# Fitting an antibody to a peptidase inhibitor I78 family protein

How does an antibody grip a surface that mixes acidic side chains, nonpolar patches and exposed backbone? Carboxylates want compensation for the water they shed, nonpolar groups want covering, and backbone needs well-aligned hydrogen bonds. This site, on a peptidase inhibitor I78 family protein from Halomonadaceae, poses all three problems to an antibody Fv.

Target: MPDSNPPHEPAPKPPQVDESEDACGARHVQDRIGRDYDEALGESIQRESGAATLRVIRPGHAYTMEYRGDRINVHIDEGDTITDIGCG

Starting design: VH: DVQLQQSGAELVRPGASVKLSCKASGYYVTGRYIHWVKQTPVHGLEWIGAIIINKGRTAYSQKFKGKATKTADKSSSTAYMELRSLTSEDSAVYYCTIVVYFLGMKVYWGQGTLVTVSS VL: DIVMTQSPKSMSMSVGERVTLSCKASENIGDALSWYQQKPEQSPKLLIYGASNRATGVPDRFTGSGSATDFTLTLSSVQAEDLADYYCGQIVGLPFTFGAGTKLELK

Backbone model:
Amino acid sequence: MPDSNPPHEPAPKPPQVDESEDACGARHVQDRIGRDYDEALGESIQRESGAATLRVIRPGHAYTMEYRGDRINVHIDEGDTITDIGCG
Amino acid sequence: DVQLQQSGAELVRPGASVKLSCKASGYYVTGRYIHWVKQTPVHGLEWIGAIIINKGRTAYSQKFKGKATKTADKSSSTAYMELRSLTSEDSAVYYCTIVVYFLGMKVYWGQGTLVTVSS
Amino acid sequence: DIVMTQSPKSMSMSVGERVTLSCKASENIGDALSWYQQKPEQSPKLLIYGASNRATGVPDRFTGSGSATDFTLTLSSVQAEDLADYYCGQIVGLPFTFGAGTKLELK
Repeated sequence: MPDSNPPHEPAPKPPQVDESEDACGARHVQDRIGRDYDEALGESIQRESGAATLRVIRPGHAYTMEYRGDRINVHIDEGDTITDIGCG
Repeated sequence: DVQLQQSGAELVRPGASVKLSCKASGYYVTGRYIHWVKQTPVHGLEWIGAIIINKGRTAYSQKFKGKATKTADKSSSTAYMELRSLTSEDSAVYYCTIVVYFLGMKVYWGQGTLVTVSS
Repeated sequence: DIVMTQSPKSMSMSVGERVTLSCKASENIGDALSWYQQKPEQSPKLLIYGASNRATGVPDRFTGSGSATDFTLTLSSVQAEDLADYYCGQIVGLPFTFGAGTKLELK
């Protein structure tokens, strides 16, 4: 079996990244994955991440995939569950 | 990183069922959709559906809705897909995959499970 | 369903040649096209996402371009390790759909 045991720290845990690589601050808000999205949560995500802009990515909608390092993308499913948060 | 470990190859008879597994490990895997993809020489890559382990929420391609059932086990971080009423058209390599959007897009694939349906 | 059409089905190349692969979507998908590489007995590997963004670790000889419905993958100088099947795919609409692939072979 691949080793899937978490370390002593709580899982899930954000990846270790250089601050310059995570310009939108996504590492600060990874604990929001799995929560139900609403506008108040979005404002909290943008504030705590420090991202210049926030974009919500919905299934079935087209969005430019031009990479913007200072934009935080909040991915949600059809049930409004946050499934990922990242820069782009 | 994310790793996906799939169950071993299956040799089964027509009319039987098979349950495939995909054990996920790594960063936030249980909160993301795990997708299932079928690959055959005739049809190429076909998306079957997906499941979020933590919530059990599923999505299915209409083509596979009566063929495939997806379940999950939170405690082992494992997604399952059961294929029922097998025919030779179900012989394929089945992949599980996760898409991650942390810094850009990454796609992680399991190693694939070969299912062979023969009489 | 969004139909993805790839051409050519196969091509034979010498190392060092420039290769261009085509992928057409049956409806406008913006720039939300991915390219995958698959070697025999291996899982697919993401090369390009968002039509033109290289995935981590992908050499810069791979270049993606296009938008809306017409997309290309270009290898500026094919290497022996690039011989594989190449697929395009979209994950904008459900179901996710893929092209039938282009096989790249050594002459």

Every structure and binding verdict here comes from computation, and none from experiment. Residues are numbered sequentially along each chain, not by an antibody scheme. Each step mutates the parent, meaning the best design so far, and is compared with it.

## CDR-H3 and its neighboring loops

Step 1. True or false: heavy-chain Y101W with light-chain D31E would boost predicted affinity?

Prediction: True, affinity goes up, and this becomes the parent. Heavy-chain Trp101 keeps the tyrosine's contacts with target His75 and Asp84, and its larger ring reaches Met65, though a backbone bond to Gly86 disappears. Light-chain Glu31 trades a hydrogen bond to target Thr64 for a backbone bond with Tyr63, while lying near the like-charged Glu66. Either mutation could be responsible.

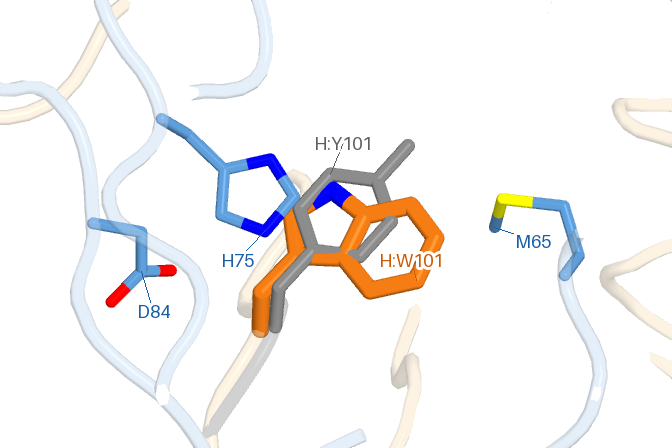
Heavy-chain Y101W beside target Met65, His75 and Asp84, with the old side chain gray, the new one orange and target residues blue. These views use one predicted model apiece and draw its polar contacts as dashes; some don't hold up in repeat predictions, and the text doesn't count them.

Step 2. What happens to binding with heavy-chain Y27E/K55Q and light-chain N53V/V92F?

Prediction: It is roughly unchanged, so the parent stays. Heavy-chain Glu27 only grazes target Lys13, Pro14 and Pro15, which the tyrosine covers, and heavy-chain Gln55 lacks the lysine's salt bridge to target Asp36. Light-chain Val53 cannot hydrogen-bond to the backbone of target Met65 as asparagine does. Light-chain Phe92, however, spreads onto target His61 and Ala62, perhaps offsetting these losses.

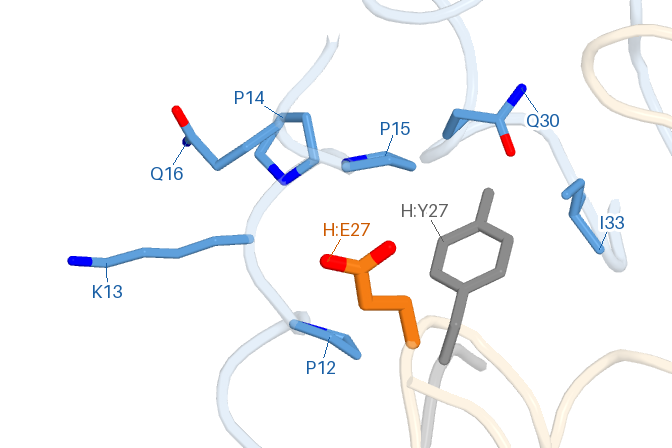
Heavy-chain Y27E with target Lys13, Pro14, Pro15 and Gln30.

Step 3. Can heavy-chain Y33F/L103W with light-chain G50N be regarded as beneficial?

Prediction: No, it is highly detrimental, and no reliable complex emerges. In the parent, heavy-chain Tyr33 hydrogen-bonds to target Asp77, which phenylalanine cannot do. Heavy-chain Leu103 fits against target Val17, Glu21, Asp22 and Cys87, where tryptophan may be too bulky. Light-chain Gly50 only brushes target Met65. Without a trustworthy structure, the cause remains a guess.

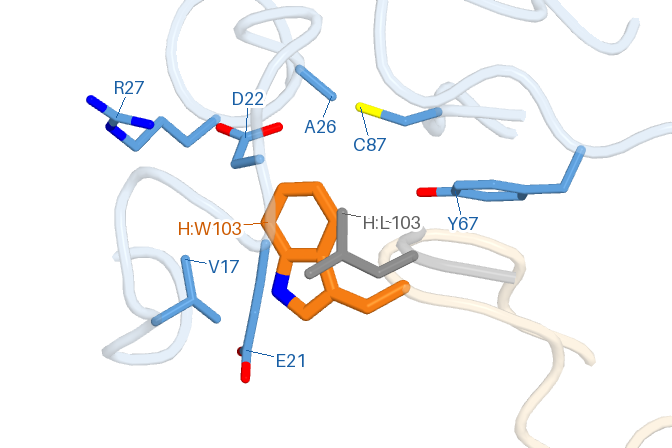
Heavy-chain L103W with target Val17, Glu21, Asp22 and Cys87.

Step 4. True or false: heavy-chain Y27E/G31S/R32W/F102D would raise predicted affinity?

Prediction: False; affinity falls sharply, and the binder's placement is uncertain. The parent's heavy-chain Phe102 nestles among target Pro15, Val17, Ala26, Arg27 and Gln30, a partly nonpolar pocket where aspartate would probably be costly to bury. The mutations also remove the heavy-chain Tyr27 ring and the salt bridge from heavy-chain Arg32 to target Asp84, so the blame cannot be divided.

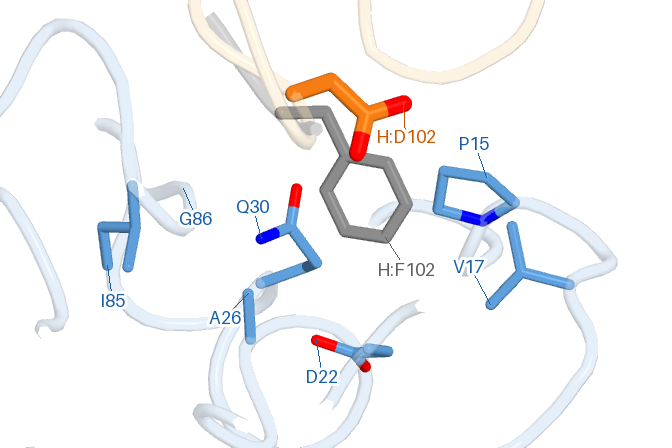
Heavy-chain F102D, laid onto the parent's pose, near target Pro15, Val17, Asp22 and Ala26.

## The light-chain contacts and the heavy-chain loops

Step 5. What happens to binding if we go with light-chain E31R/G50P?

Prediction: Binding gets weaker. Arginine looks like a natural partner for target Glu66, yet no salt bridge forms. Light-chain Arg31 still rests on target Met65 but loses the glutamate's bonds to the Tyr63 and Met65 backbone. Light-chain Pro50 presses on that same methionine, and heavy-chain Trp101 no longer does. Preserving this arrangement may matter more than relieving charge repulsion.

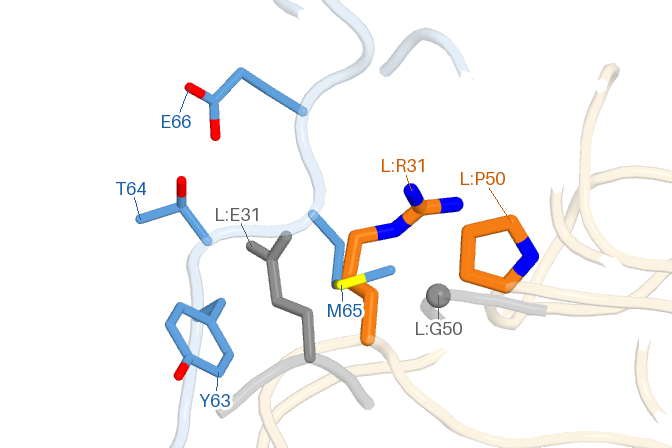
Light-chain E31R/G50P beside target Tyr63, Thr64, Met65 and Glu66.

Step 6. Is heavy-chain R57N/W101Y with light-chain G30Y/N53W good for target engagement?

Prediction: No, it is detrimental. Heavy-chain Asn57 offers target Asp77 a neutral hydrogen bond in place of a salt bridge, and heavy-chain Tyr101 falls short of target Met65. Light-chain Tyr30 and Trp53 settle on target Ala62 and Tyr67 respectively, but light-chain positions 31 and 53 both lose their bonds to the target's Met65 backbone. The new packing apparently fails to repay these losses.

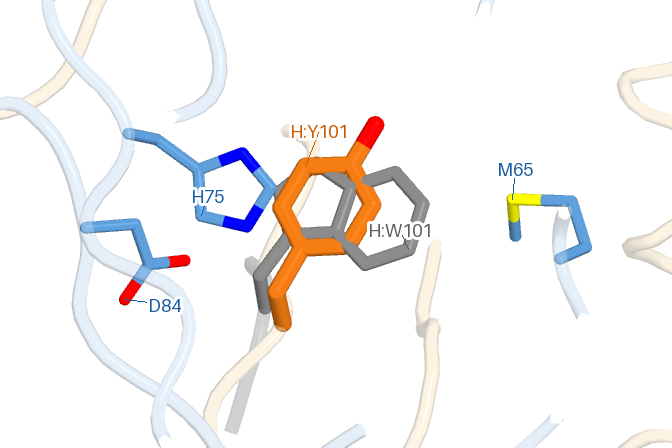
Heavy-chain W101Y with target Met65, His75 and Asp84.

Step 7. True or false: heavy-chain I52N/F102Y would boost predicted affinity?

Prediction: False; affinity stays about level, and neither mutation is kept. Heavy-chain Tyr102 retains the phenylalanine's packing and adds a hydrogen bond to target Asp22, while heavy-chain position 52 hardly meets the target with either residue. Heavy-chain Lys55 loses its bond to the target's Gly34 backbone. An extra hydrogen bond need not bring a net gain.

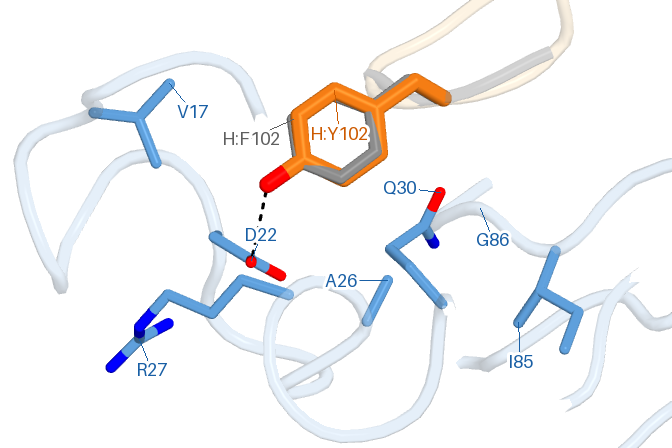
Heavy-chain F102Y among target Val17, Asp22, Ala26, Arg27 and Gln30.

Step 8. How does binding respond to heavy-chain Y28G/W101Y with light-chain E31N/P95Y?

Prediction: It barely moves, and the parent stays. Heavy-chain Gly28 gives up packing on target Pro12 and Ile33, heavy-chain Tyr101 misses target Met65, and light-chain Asn31 loses the glutamate's hydrogen bonds. Light-chain position 95 stays clear of the target. Heavy-chain Tyr27 picks up target Pro12 and the Asp31 backbone, but the contacts do not fully explain the level result.

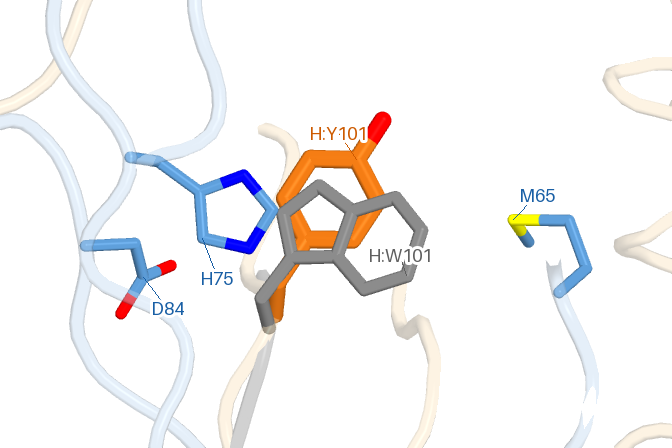
Heavy-chain W101Y near target Met65, His75 and Asp84.

Step 9. Can heavy-chain V100A with light-chain I29P/G30E be regarded as beneficial?

Prediction: No, it weakens engagement. All three original residues merely skim the target. Light-chain Glu30 gains packing on target Ala62, but light-chain Val92 loses its backbone bond with target Gly60. Adding proline and removing glycine both restrict backbone shape, so the mutations may disturb how the light-chain loops sit.

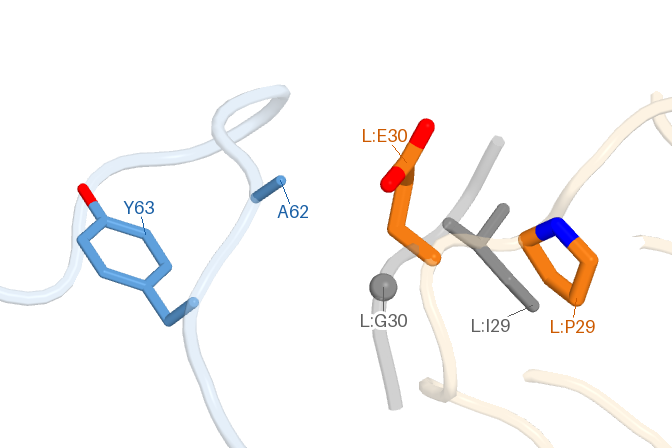
Light-chain I29P/G30E beside target Ala62 and Tyr63.

## Heavy-chain position 102 and the surrounding rim

Step 10. True or false: heavy-chain Y27M/F102N with light-chain G50R would raise predicted affinity?

Prediction: False; affinity drops steeply, with no dependable structure. The heavy chain loses the Tyr27 ring, which covers target Pro14 and Pro15, and the Phe102 ring, which lies against target Ala26 and Arg27. Asparagine is neutral, so poor filling of the pocket may be a problem even without charge. Light-chain Arg50 could also crowd target Met65.

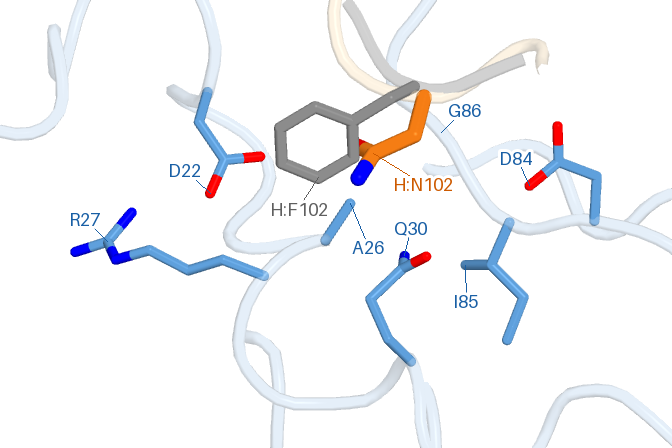
Heavy-chain F102N with target Asp22, Ala26, Arg27 and Gln30.

Step 11. What happens to binding with heavy-chain K55T/F102S?

Prediction: Binding gets much weaker, again without a credible complex. Threonine cannot reproduce the salt bridge from heavy-chain Lys55 to target Asp36, and serine would leave much of the pocket around heavy-chain position 102 empty. Step 2 loses that salt bridge without an overall penalty, which makes the missing ring the likelier cause.

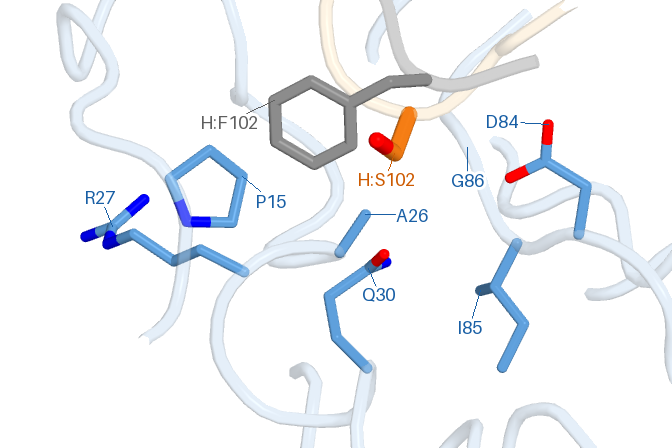
Heavy-chain F102S with target Pro15, Ala26, Arg27 and Gln30.

Step 12. Does heavy-chain F102Y with light-chain A32Q/V92I help engage the target?

Prediction: Yes, it is beneficial, and this becomes the parent. Light-chain Gln32 reaches where alanine barely does, packing on target Tyr63 and Met65 and hydrogen-bonding to the Tyr63 backbone. Light-chain Ile92 keeps the backbone bond with target Gly60 and extends over His61 and Ala62. Heavy-chain Tyr102 bonds to target Asp22, as in the level step 7, so the light-chain pair plausibly supplies much of the gain.

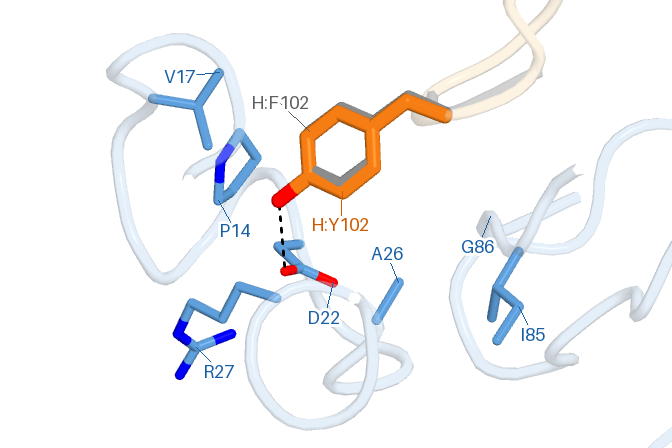
Heavy-chain F102Y near target Val17, Asp22, Ala26 and Arg27.

Step 13. True or false: heavy-chain Y27E/Y28V with light-chain E31Y/I92T would boost predicted affinity?

Prediction: False; affinity goes down, and the binder shifts. Heavy-chain Glu27 makes no lasting contact, and heavy-chain Val28 keeps target Ile33 but loses Pro12. Light-chain Tyr31 retains only packing on target Met65, light-chain Thr92 loses the bond with target Gly60, and the unchanged light-chain Gln32 lets go. Loosening both flanks together probably causes the shift.

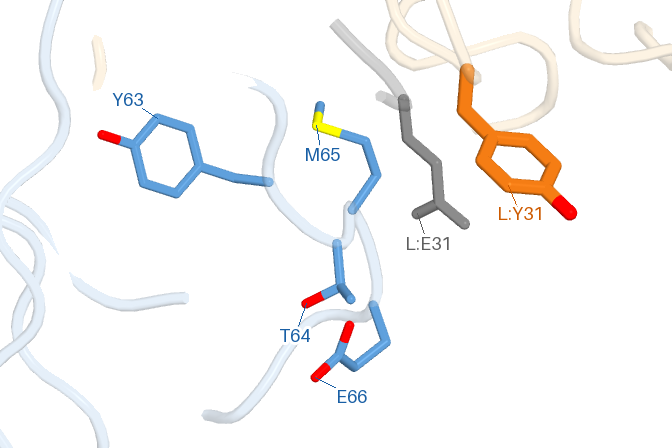
Light-chain E31Y beside target Tyr63, Thr64, Met65 and Glu66.

Step 14. What happens to binding if we go with heavy-chain Y102R and light-chain Y49F?

Prediction: It weakens greatly. Heavy-chain Arg102 keeps the backbone bond with target Cys87 and still touches Pro15 and Val17, but loses Ala26, Gln30 and the bond to Asp22. Light-chain Tyr49, a framework residue, only grazes target Tyr67 to begin with. The likelier problem is a flexible, charged side chain replacing a flat ring.

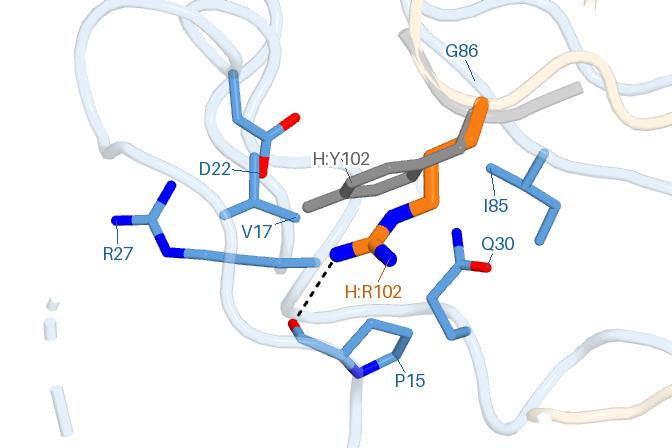
Heavy-chain Y102R among target Pro15, Val17, Asp22, Arg27 and Gln30.

## Across the heavy-chain face and the light-chain edge

Step 15. Can heavy-chain Y28L/Y33Q/V100F with light-chain G50A be regarded as beneficial?

Prediction: No, it is strongly detrimental. Heavy-chain Gln33 keeps target Thr83 but loses the tyrosine's packing and hydrogen bond with Asp77. Heavy-chain Leu28 trades target Pro12 for Gln30 and drops a bond to the Ile33 backbone. Heavy-chain Phe100 gains nothing, while light-chain Ala50 meets target Met65. Step 3 also replaces both heavy-chain Tyr33 and light-chain Gly50, so either could be the sensitive position.

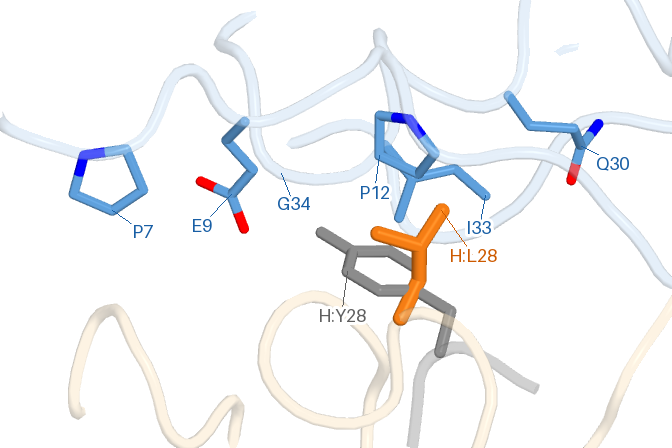
Heavy-chain Y28L with target Pro12, Gln30, Ile33 and Gly34.

Step 16. True or false: heavy-chain W101Y/Y102F with light-chain Q32A would raise predicted affinity?

Prediction: False; affinity declines. All three mutations restore starting residues. Heavy-chain Tyr101 loses target Met65, heavy-chain Phe102 cannot bond to target Asp22, and light-chain Ala32 withdraws from target Tyr63 and Met65. The larger side chains seem useful as a group, though their shares remain unresolved.

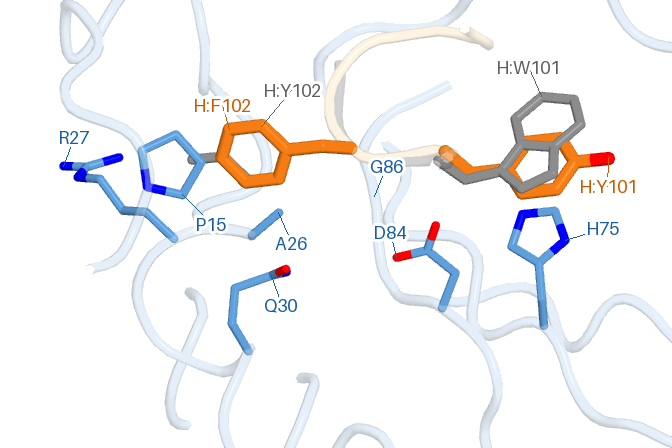
Heavy-chain W101Y/Y102F with target Pro15, Ala26, Gln30, His75 and Asp84.

Step 17. How does binding respond to heavy-chain Y102E/L103N with light-chain Q32V?

Prediction: It becomes far weaker, and no convincing complex is found. Heavy-chain Glu102 would put negative charge where the tyrosine bonds to target Asp22. Heavy-chain Asn103 replaces the leucine that covers target Cys87, and light-chain Val32 has no amide to offer the target's Tyr63 backbone. Any of these could contribute.

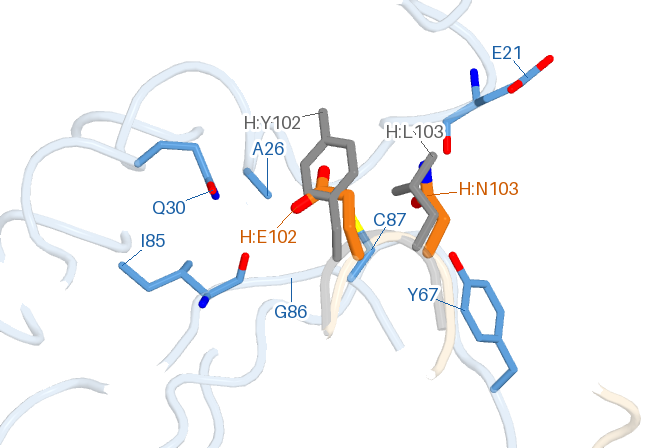
Heavy-chain Y102E/L103N, laid onto the parent's pose, near target Glu21, Ala26, Gln30 and Cys87.

Step 18. Is heavy-chain Y28F/I52N/K55R with light-chain L94W good for target engagement?

Prediction: Yes, it is beneficial, and all four mutations are kept. The parent's heavy-chain Lys55 bonds only to the target's Gly34 backbone, whereas arginine also engages Thr81 and forms a salt bridge with Asp36. Heavy-chain Phe28 moves from target Pro12 and Ile33 to Pro15. Heavy-chain Asn52 and light-chain Trp94 make no persistent contact, and heavy-chain Tyr102 loses its bond to target Asp22. The arginine is a plausible but unproven source of the gain.

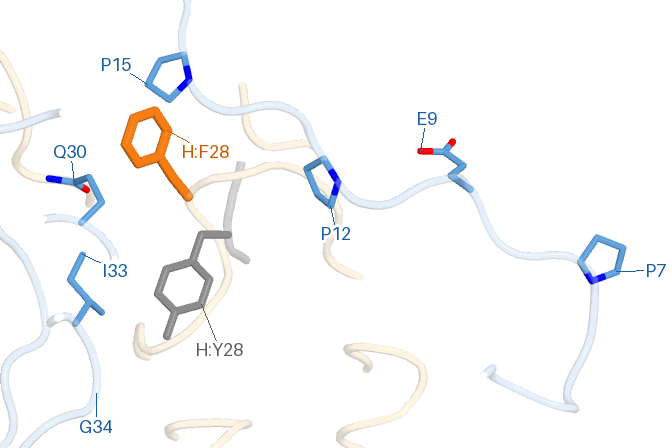
Heavy-chain Y28F with target Pro12, Pro15, Gln30 and Ile33.

## What this target wants

The best design overall combines steps 1, 12 and 18. It is predicted to bind far better than the starting design, with a confidently modelled interface.

Final design: VH: DVQLQQSGAELVRPGASVKLSCKASGYFVTGRYIHWVKQTPVHGLEWIGAININRGRTAYSQKFKGKATKTADKSSSTAYMELRSLTSEDSAVYYCTIVVWYLGMKVYWGQGTLVTVSS VL: DIVMTQSPKSMSMSVGERVTLSCKASENIGEQLSWYQQKPEQSPKLLIYGASNRATGVPDRFTGSGSATDFTLTLSSVQAEDLADYYCGQIIGWPFTFGAGTKLELK

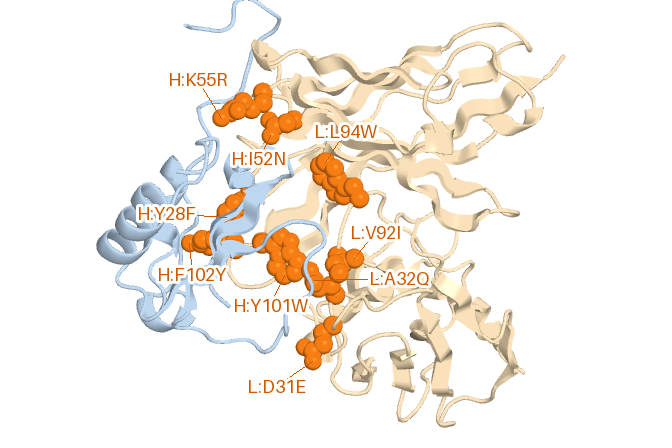
The whole final complex, with the target pale blue, the binder pale orange and side chains that differ from the start as orange spheres.

The predictions favor a large, mostly nonpolar CDR-H3. Heavy-chain position 102 wants phenylalanine or tyrosine against target Ala26 and Gln30, with its backbone bonded to Cys87. Heavy-chain Trp101 spans target Met65, His75 and Asp84, and heavy-chain Leu103 covers target Glu21, Asp22 and Cys87.

For the acidic side chains, they favor positive charges and hydrogen-bond donors. Heavy-chain Arg32 meets target Asp84, heavy-chain Arg55 meets target Asp36, and heavy-chain Tyr33 and Arg57 share target Asp77. Nearby, heavy-chain Tyr27 lays a ring over the target's prolines.

On the light chain, the favored residues are Glu31, Gln32 and Asn53, which bond to the target's backbone at Tyr63 and Met65, and a nonpolar Ile92 over target Gly60 to Ala62.

Above all, the predictions argue against small polar or charged residues at heavy-chain position 102. They also discourage replacing heavy-chain Tyr33 or Leu103, or light-chain Gly50, and reversing the charge at light-chain position 31. Since every step combines mutations, these preferences are inferences from groups of changes.